Student: How does a nanobody grip a surface where acidic side chains lie among small nonpolar patches, on helices and a neighbouring loop? My target is a tail assembly chaperone protein, possibly just one domain of it.

The target sequence is: MDKKLLDALAAKAEQRKADKAKAKQFEVGGQMLDFVKIGHTAQLDAYEAFIEASGNVSTSLSIAAQVIYDCCPALQEPALHAALGITDPYDTVWALMSVREVNVLGQQIFAWLELLPEDENAKAEQDPAKN

The starting nanobody is: QVQLQESGGGLVQAGGSLRLSCAASGSSVSFYGAGWYRQAPGKEREFVAAIRGRRFINYADSVKGRFTISRDNAKNTVYLQMNSLKPEDTAVYYCAVRRRFRRRFDYWGQGTQVTVSS

Tutor: It has to accommodate the charges while covering the nonpolar patches. All structures and binding changes here come from computation, not measurement. Numbering runs sequentially along each chain, without an antibody scheme. Every substitution is in the binder and is judged against the reference, the best design so far.

Student: Binder F56, in CDR2, rests against target H81, I86, T87 and P89. Is F56G expected to keep, gain or lose binding?

Tutor: Likely to lose it. No reliable pose emerges, perhaps because glycine leaves that patch uncovered.

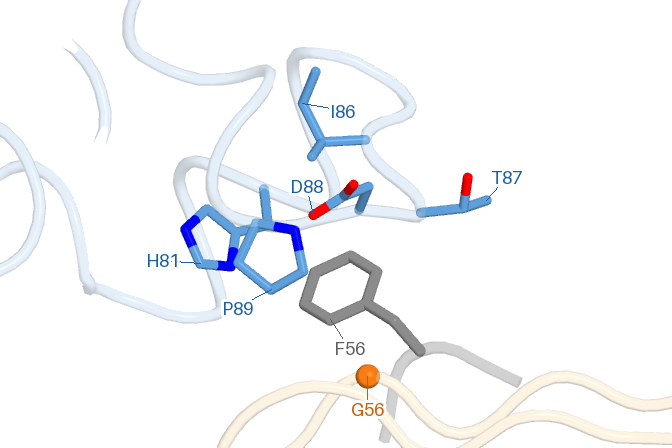
F56G near target H81, I86 and P89, with the old side chain gray, the new residue orange and the target's residues blue. Dashes in these pictures mark polar contacts in a single prediction; some don't hold up in repeat predictions, and the text doesn't count them.

Student: Would F56Y with R99K and R100H make a stronger or weaker candidate? In CDR3, R99 grazes target E48 and E52, and R100 forms a salt bridge with target D70.

Tutor: Weaker, it seems, and its placement is uncertain. Histidine, usually neutral, would replace that bridge poorly, but any of the substitutions could be responsible.

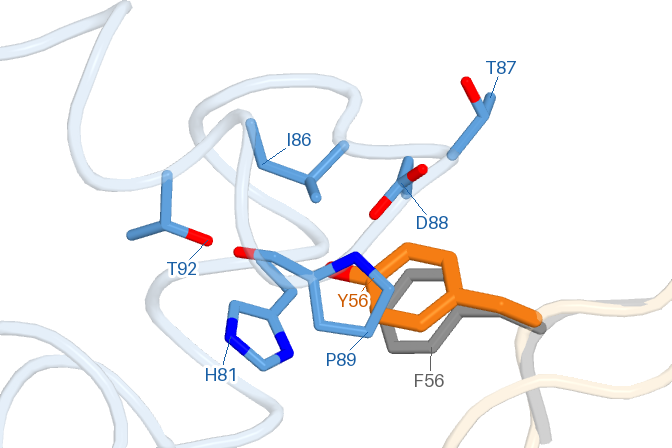
F56Y, laid onto the earlier pose, near target H81, I86 and P89.

Student: Binder Y32, in CDR1, hydrogen-bonds to target D88 and touches P89 and Y90. Binder R55 meets target P78 and H81. Binder F101 nestles among target A42, D45, A46, Q66 and V67. Is Y32F with R55K and F101W worse than the reference?

Tutor: Yes, predicted worse, with no dependable pose. The missing hydroxyl, shorter lysine and bulkier ring are all suspects.

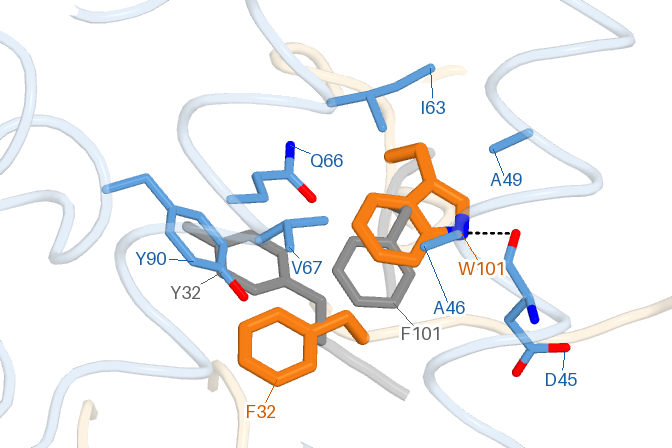
F101W and Y32F with target residues including A46, Q66, V67 and Y90.

Student: Binder R52 forms a salt bridge with target D88. Sort R52V into a bin: stronger, weaker or no change.

Tutor: No change is predicted, so the reference stays. Valine touches target P89, while binder R98 and R103 pair with D88, which may compensate. Binder R55 loses its hydrogen bond to target H81.

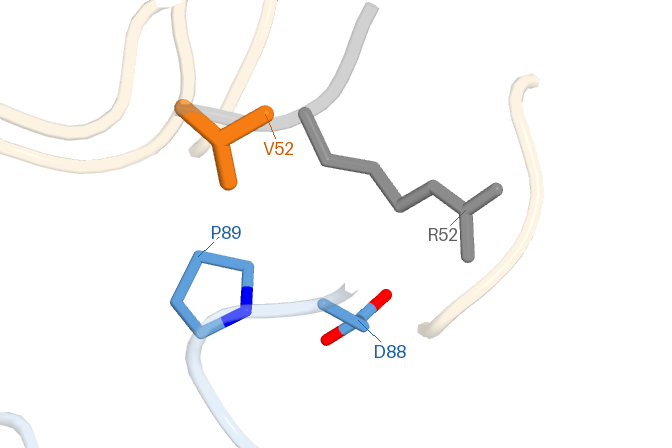
R52V beside target D88 and P89.

Student: What verdict would you give F56S, which replaces the ring lying on target H81 through P89?

Tutor: Unfavourable; predicted binding goes down, and the pose is unresolved. Like glycine, serine probably covers too little surface.

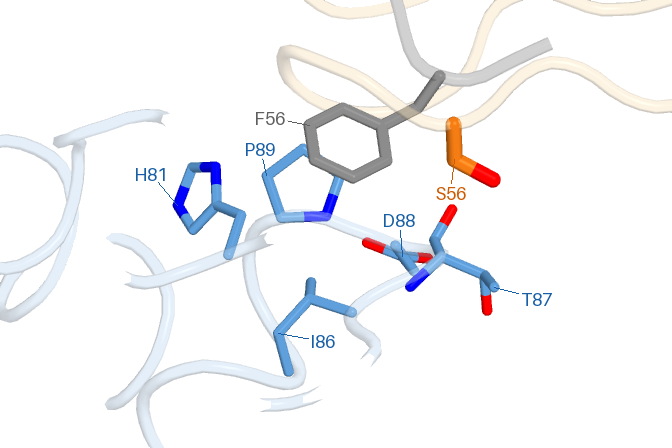
F56S, laid onto the earlier pose, near target H81, I86 and P89.

Student: Is binding lost with R100T, at the arginine paired with target D70?

Tutor: Yes, it is expected to decline, and no trustworthy pose remains. Threonine is short and neutral, so this suggests that arginine's reach or charge matters here.

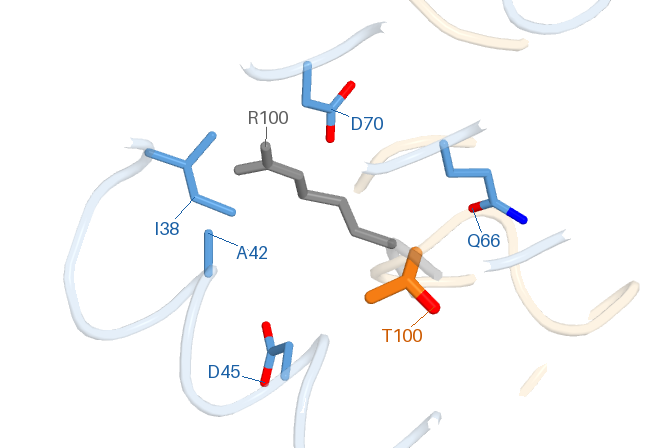
R100T, laid onto the earlier pose, near target A42, D45 and D70.

Student: Binder R103 hydrogen-bonds to the side chain and backbone of target S58. What should I expect from R103Q?

Tutor: A likely gain in binding. Glutamine hydrogen-bonds to target S62 instead, and binder R52 settles against target D88. A shorter, neutral amide may suit this uncharged, hydroxyl-rich stretch. The variant becomes the reference.

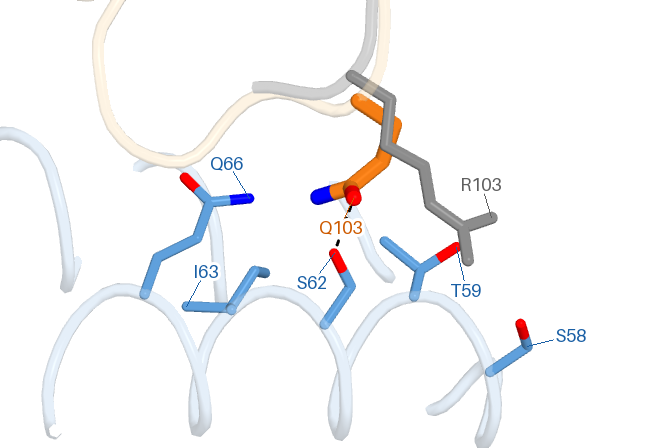
R103Q near target S58, T59 and S62.

Student: Would R55I, F101L and Q103S together be stronger or weaker? The old residues touch, respectively, target P78 and H81, the pocket around A46 and V67, and S62.

Tutor: Much weaker, it seems, with no credible pose. A ring disappears and hydrogen bonds are put at risk, but their effects can't be separated.

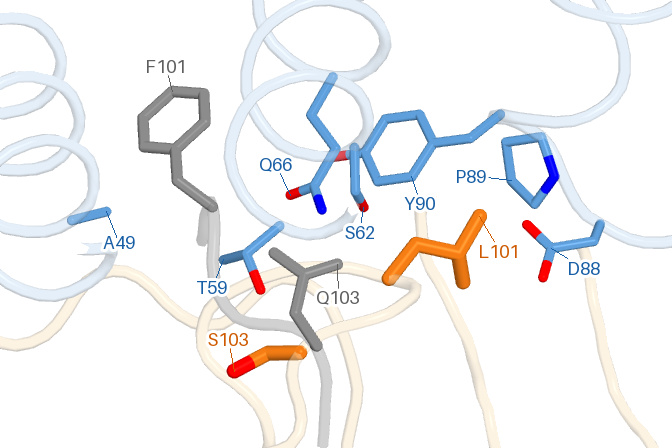
F101L and Q103S, laid onto the earlier pose, with target residues including A49, S62 and Q66.

Student: Is F56N with I57T and F101Y worse than the reference? Both phenylalanines cover their target patches, while I57 has no lasting contact.

Tutor: Yes, the prediction is worse. Binder Y101 gains a hydrogen bond to target D70, but binder N56 only brushes target T87 and D88, and binder Y32 and R55 lose packing on target prolines. Loosening around the CDR2 patch may outweigh the new bond.

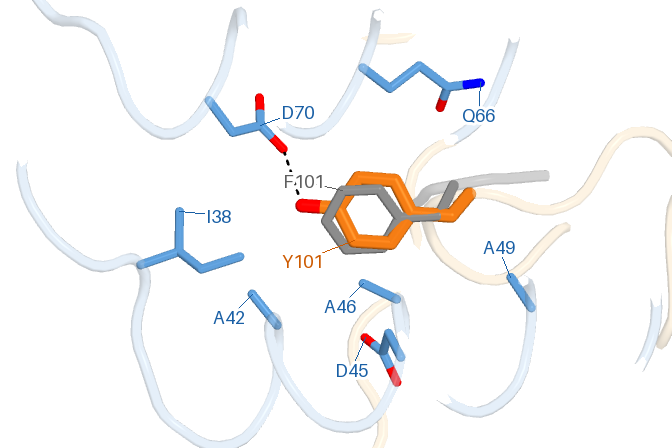
F101Y near target D45, A46, Q66 and D70.

Student: Binder F56 in the reference covers target H81 and I86 through P89. Which bin does F56W fall into?

Tutor: Predicted weaker, by a large margin, and without a convincing pose. Extra ring area alone evidently isn't enough in this background.

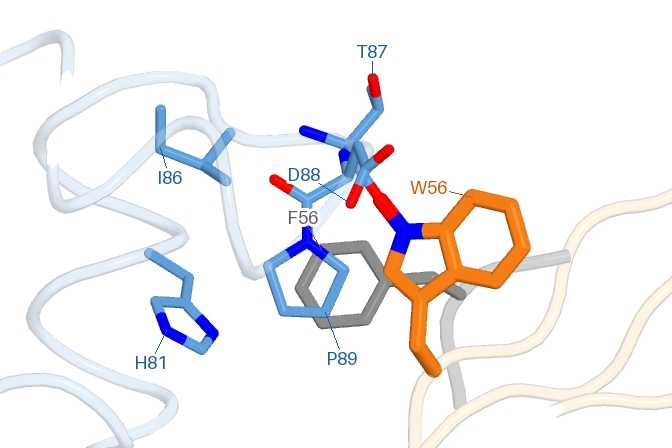
F56W beside target H81, I86, D88 and P89.

Student: What is your verdict on Y32M, F101I and R102K? Y32 contacts target D88 through Y90, and F101 fills the helical pocket. R102 forms salt bridges with target E48 and E52 and bonds to D45's backbone.

Tutor: Strongly unfavourable; predicted binding drops and no pose stands out. Lysine keeps the charge but has fewer hydrogen-bond donors, and both rings are gone, so the cause is ambiguous.

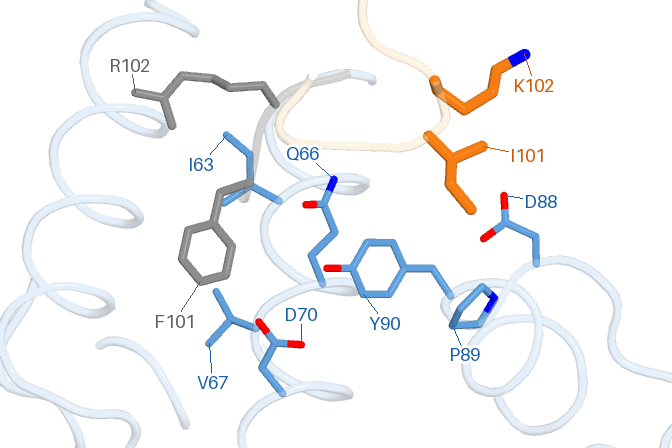
F101I and R102K, laid onto the earlier pose, with target residues including Q66, V67 and D70.

Student: Is binding lost with G33A, F56W and F101Y? G33 makes no regular contact, F56 lies on the target's H81 and P89 patch, and F101 sits by target A46 and V67.

Tutor: No, it is predicted to rise, and all three carry forward. Binder Y101 keeps the pocket contacts and hydrogen-bonds to target D70, while binder R100 switches its salt bridge from D70 to target D45. Both acids now have partners, which may help. W56 covers much the same patch, and A33 stays off the target.

Student: Yet F56W alone was predicted to do badly.

Tutor: Yes, so its effect seems to depend on the accompanying substitutions. The contacts don't explain how.

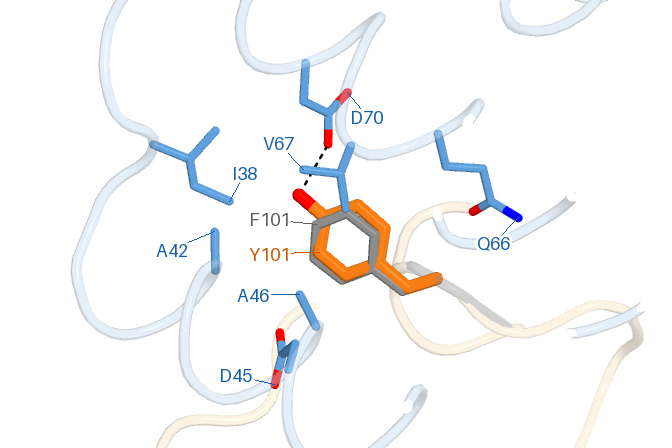
F101Y among target A42, D45, A46, V67 and D70.

Student: Binder Y101 now fills that pocket and bonds to target Q66 and D70. Should Y101N keep, gain or lose binding?

Tutor: It is likely to lose a great deal, and its placement is unclear. Asparagine can hydrogen-bond, but probably cannot both fill the pocket and reach D70.

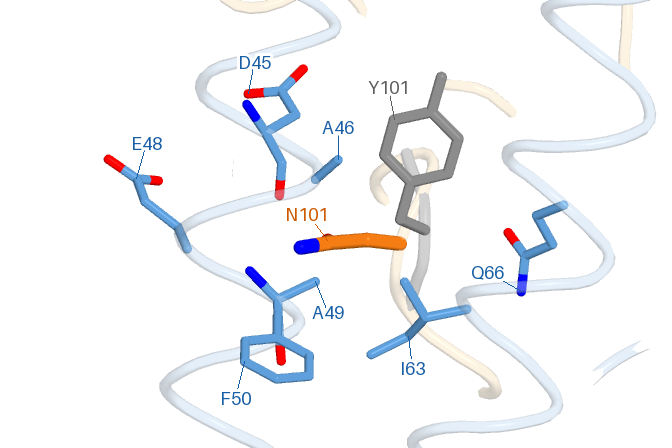
Y101N, laid onto the earlier pose, near target D45, A46 and Q66.

Student: Would Y32F, R55P and Y101I be stronger or weaker? Y32 now touches just target Y90, R55 still meets target P78 and H81, and Y101 holds the pocket.

Tutor: Far weaker, it appears, with no settled pose. Isoleucine cannot bond to target D70 through its side chain, and proline could distort CDR2, though neither is tested alone.

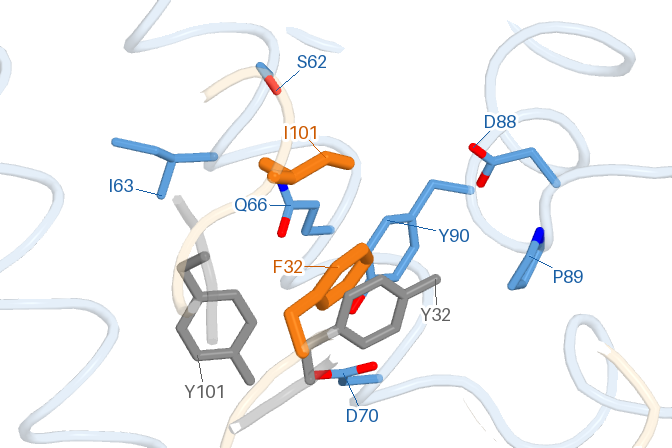
Y101I and Y32F, laid onto the earlier pose, with target residues including Q66, D70 and Y90.

Student: Binder R100, Y101 and R102 engage target D45, D70, and E48 with E52, respectively. Is R100I with Y101S and R102E worse than the reference?

Tutor: Yes, far worse in the prediction, with no reliable pose. The likely trouble is that these acids lose their partners while a glutamate arrives among like charges.

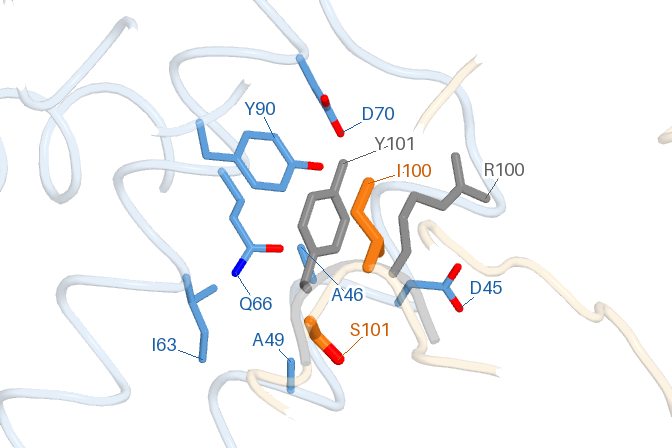
Y101S and R100I, laid onto the earlier pose, with target residues including D45, A46 and D70.

Student: Binder V29, F31 and A34, in CDR1, have no persistent target contacts. Where would you sort V29S with F31I and A34M?

Tutor: Among the predicted stronger binders, making it the reference. Binder S29 hydrogen-bonds to target E48, and the unchanged S30 gains a backbone hydrogen bond to target D45. Small polar residues plausibly suit this acidic edge. I31 and M34 stay off the target but might shape the loop, so serine can't take sole credit.

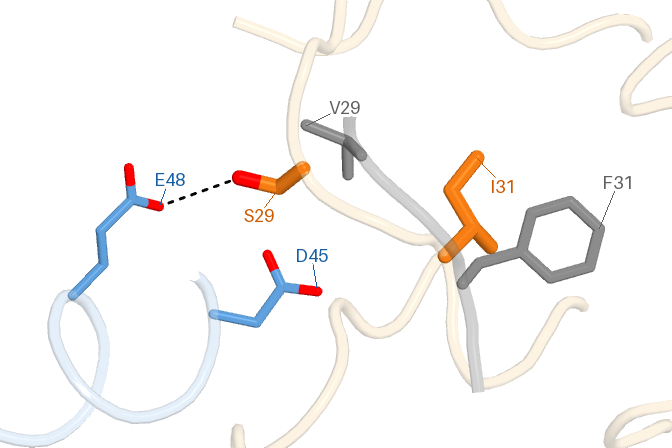
V29S and F31I near target D45 and E48.

Student: What verdict for S30T, W56Y and R102K? S30 bonds to target D45, W56 covers target H81 and I86 through P89, and R102 engages target E48, A49, E52 and Q66.

Tutor: Very unfavourable; predicted binding falls steeply. T30 hardly reaches D45, Y56 keeps only H81, and K102 keeps only E52. Binder R99 also loses its bridge to target E52. These conservative swaps seem to loosen several anchors together.

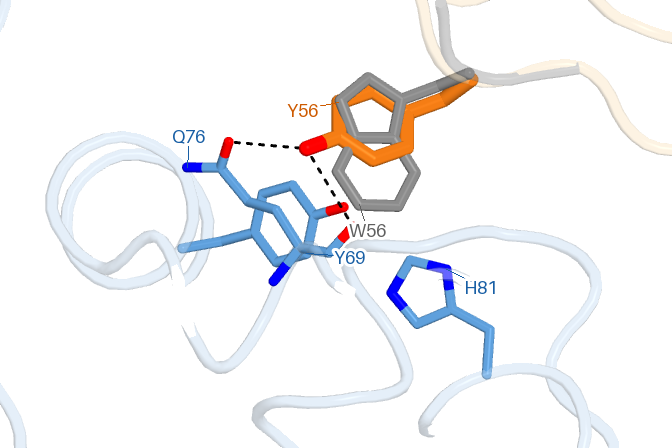
W56Y near target Y69, Q76 and H81, with the old binder laid onto the new pose.

Student: Is binding lost with S30N, Y101R and Q103Y? S30 bonds to target D45, Y101 occupies the pocket, and Q103 contacts target T59 and S62.

Tutor: Yes, it is expected to decline, and the nanobody sits differently. Binder N30 has no stable contact, R101 skims target N56 and S58, and Y103 rests on target S58. Positive charge apparently doesn't replace the ring, though the other substitutions may also drive the shift.

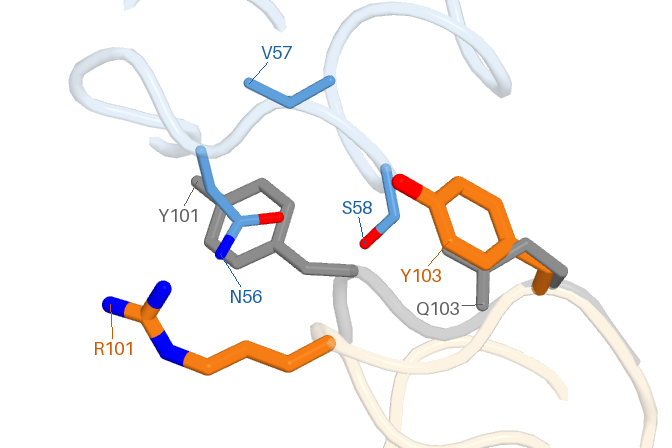
Y101R and Q103Y near target N56, V57 and S58, with the old binder laid onto the new pose.

Student: Which design comes out best overall?

Tutor: The one carrying V29S, F31I, G33A, A34M, F56W, F101Y and R103Q. It is predicted to bind far better than the start, with moderate confidence in its interface.

Its sequence is: QVQLQESGGGLVQAGGSLRLSCAASGSSSSIYAMGWYRQAPGKEREFVAAIRGRRWINYADSVKGRFTISRDNAKNTVYLQMNSLKPEDTAVYYCAVRRRYRQRFDYWGQGTQVTVSS

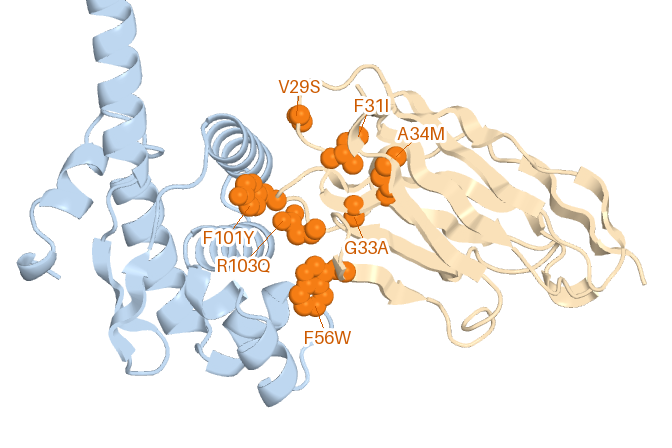
The final complex, with the target pale blue, the binder pale orange and side chains that differ from the start as orange spheres.

Student: What does this target want from a binder?

Tutor: The predictions favour two aromatic anchors. Tyrosine at binder 101 fills the pocket by target A46 and V67 and reaches D70. A ring at binder 56 covers target H81 through P89: phenylalanine originally, tryptophan only alongside G33A and F101Y. Binder Y32 and R55 add contacts with target Y90, P78 and H81.

Around these, they favour arginines at binder 100 and 102 facing target D45, E48 and E52, serines at binder 29 and 30 on the acidic edge, and glutamine at binder 103 beside target S62. Binder R52 appears replaceable, at least in the starting design.

They argue against small residues at either anchor, shortening R100 and, less cleanly, putting an acid at binder 102. Even a conservative substitution needs judging together with its neighbours.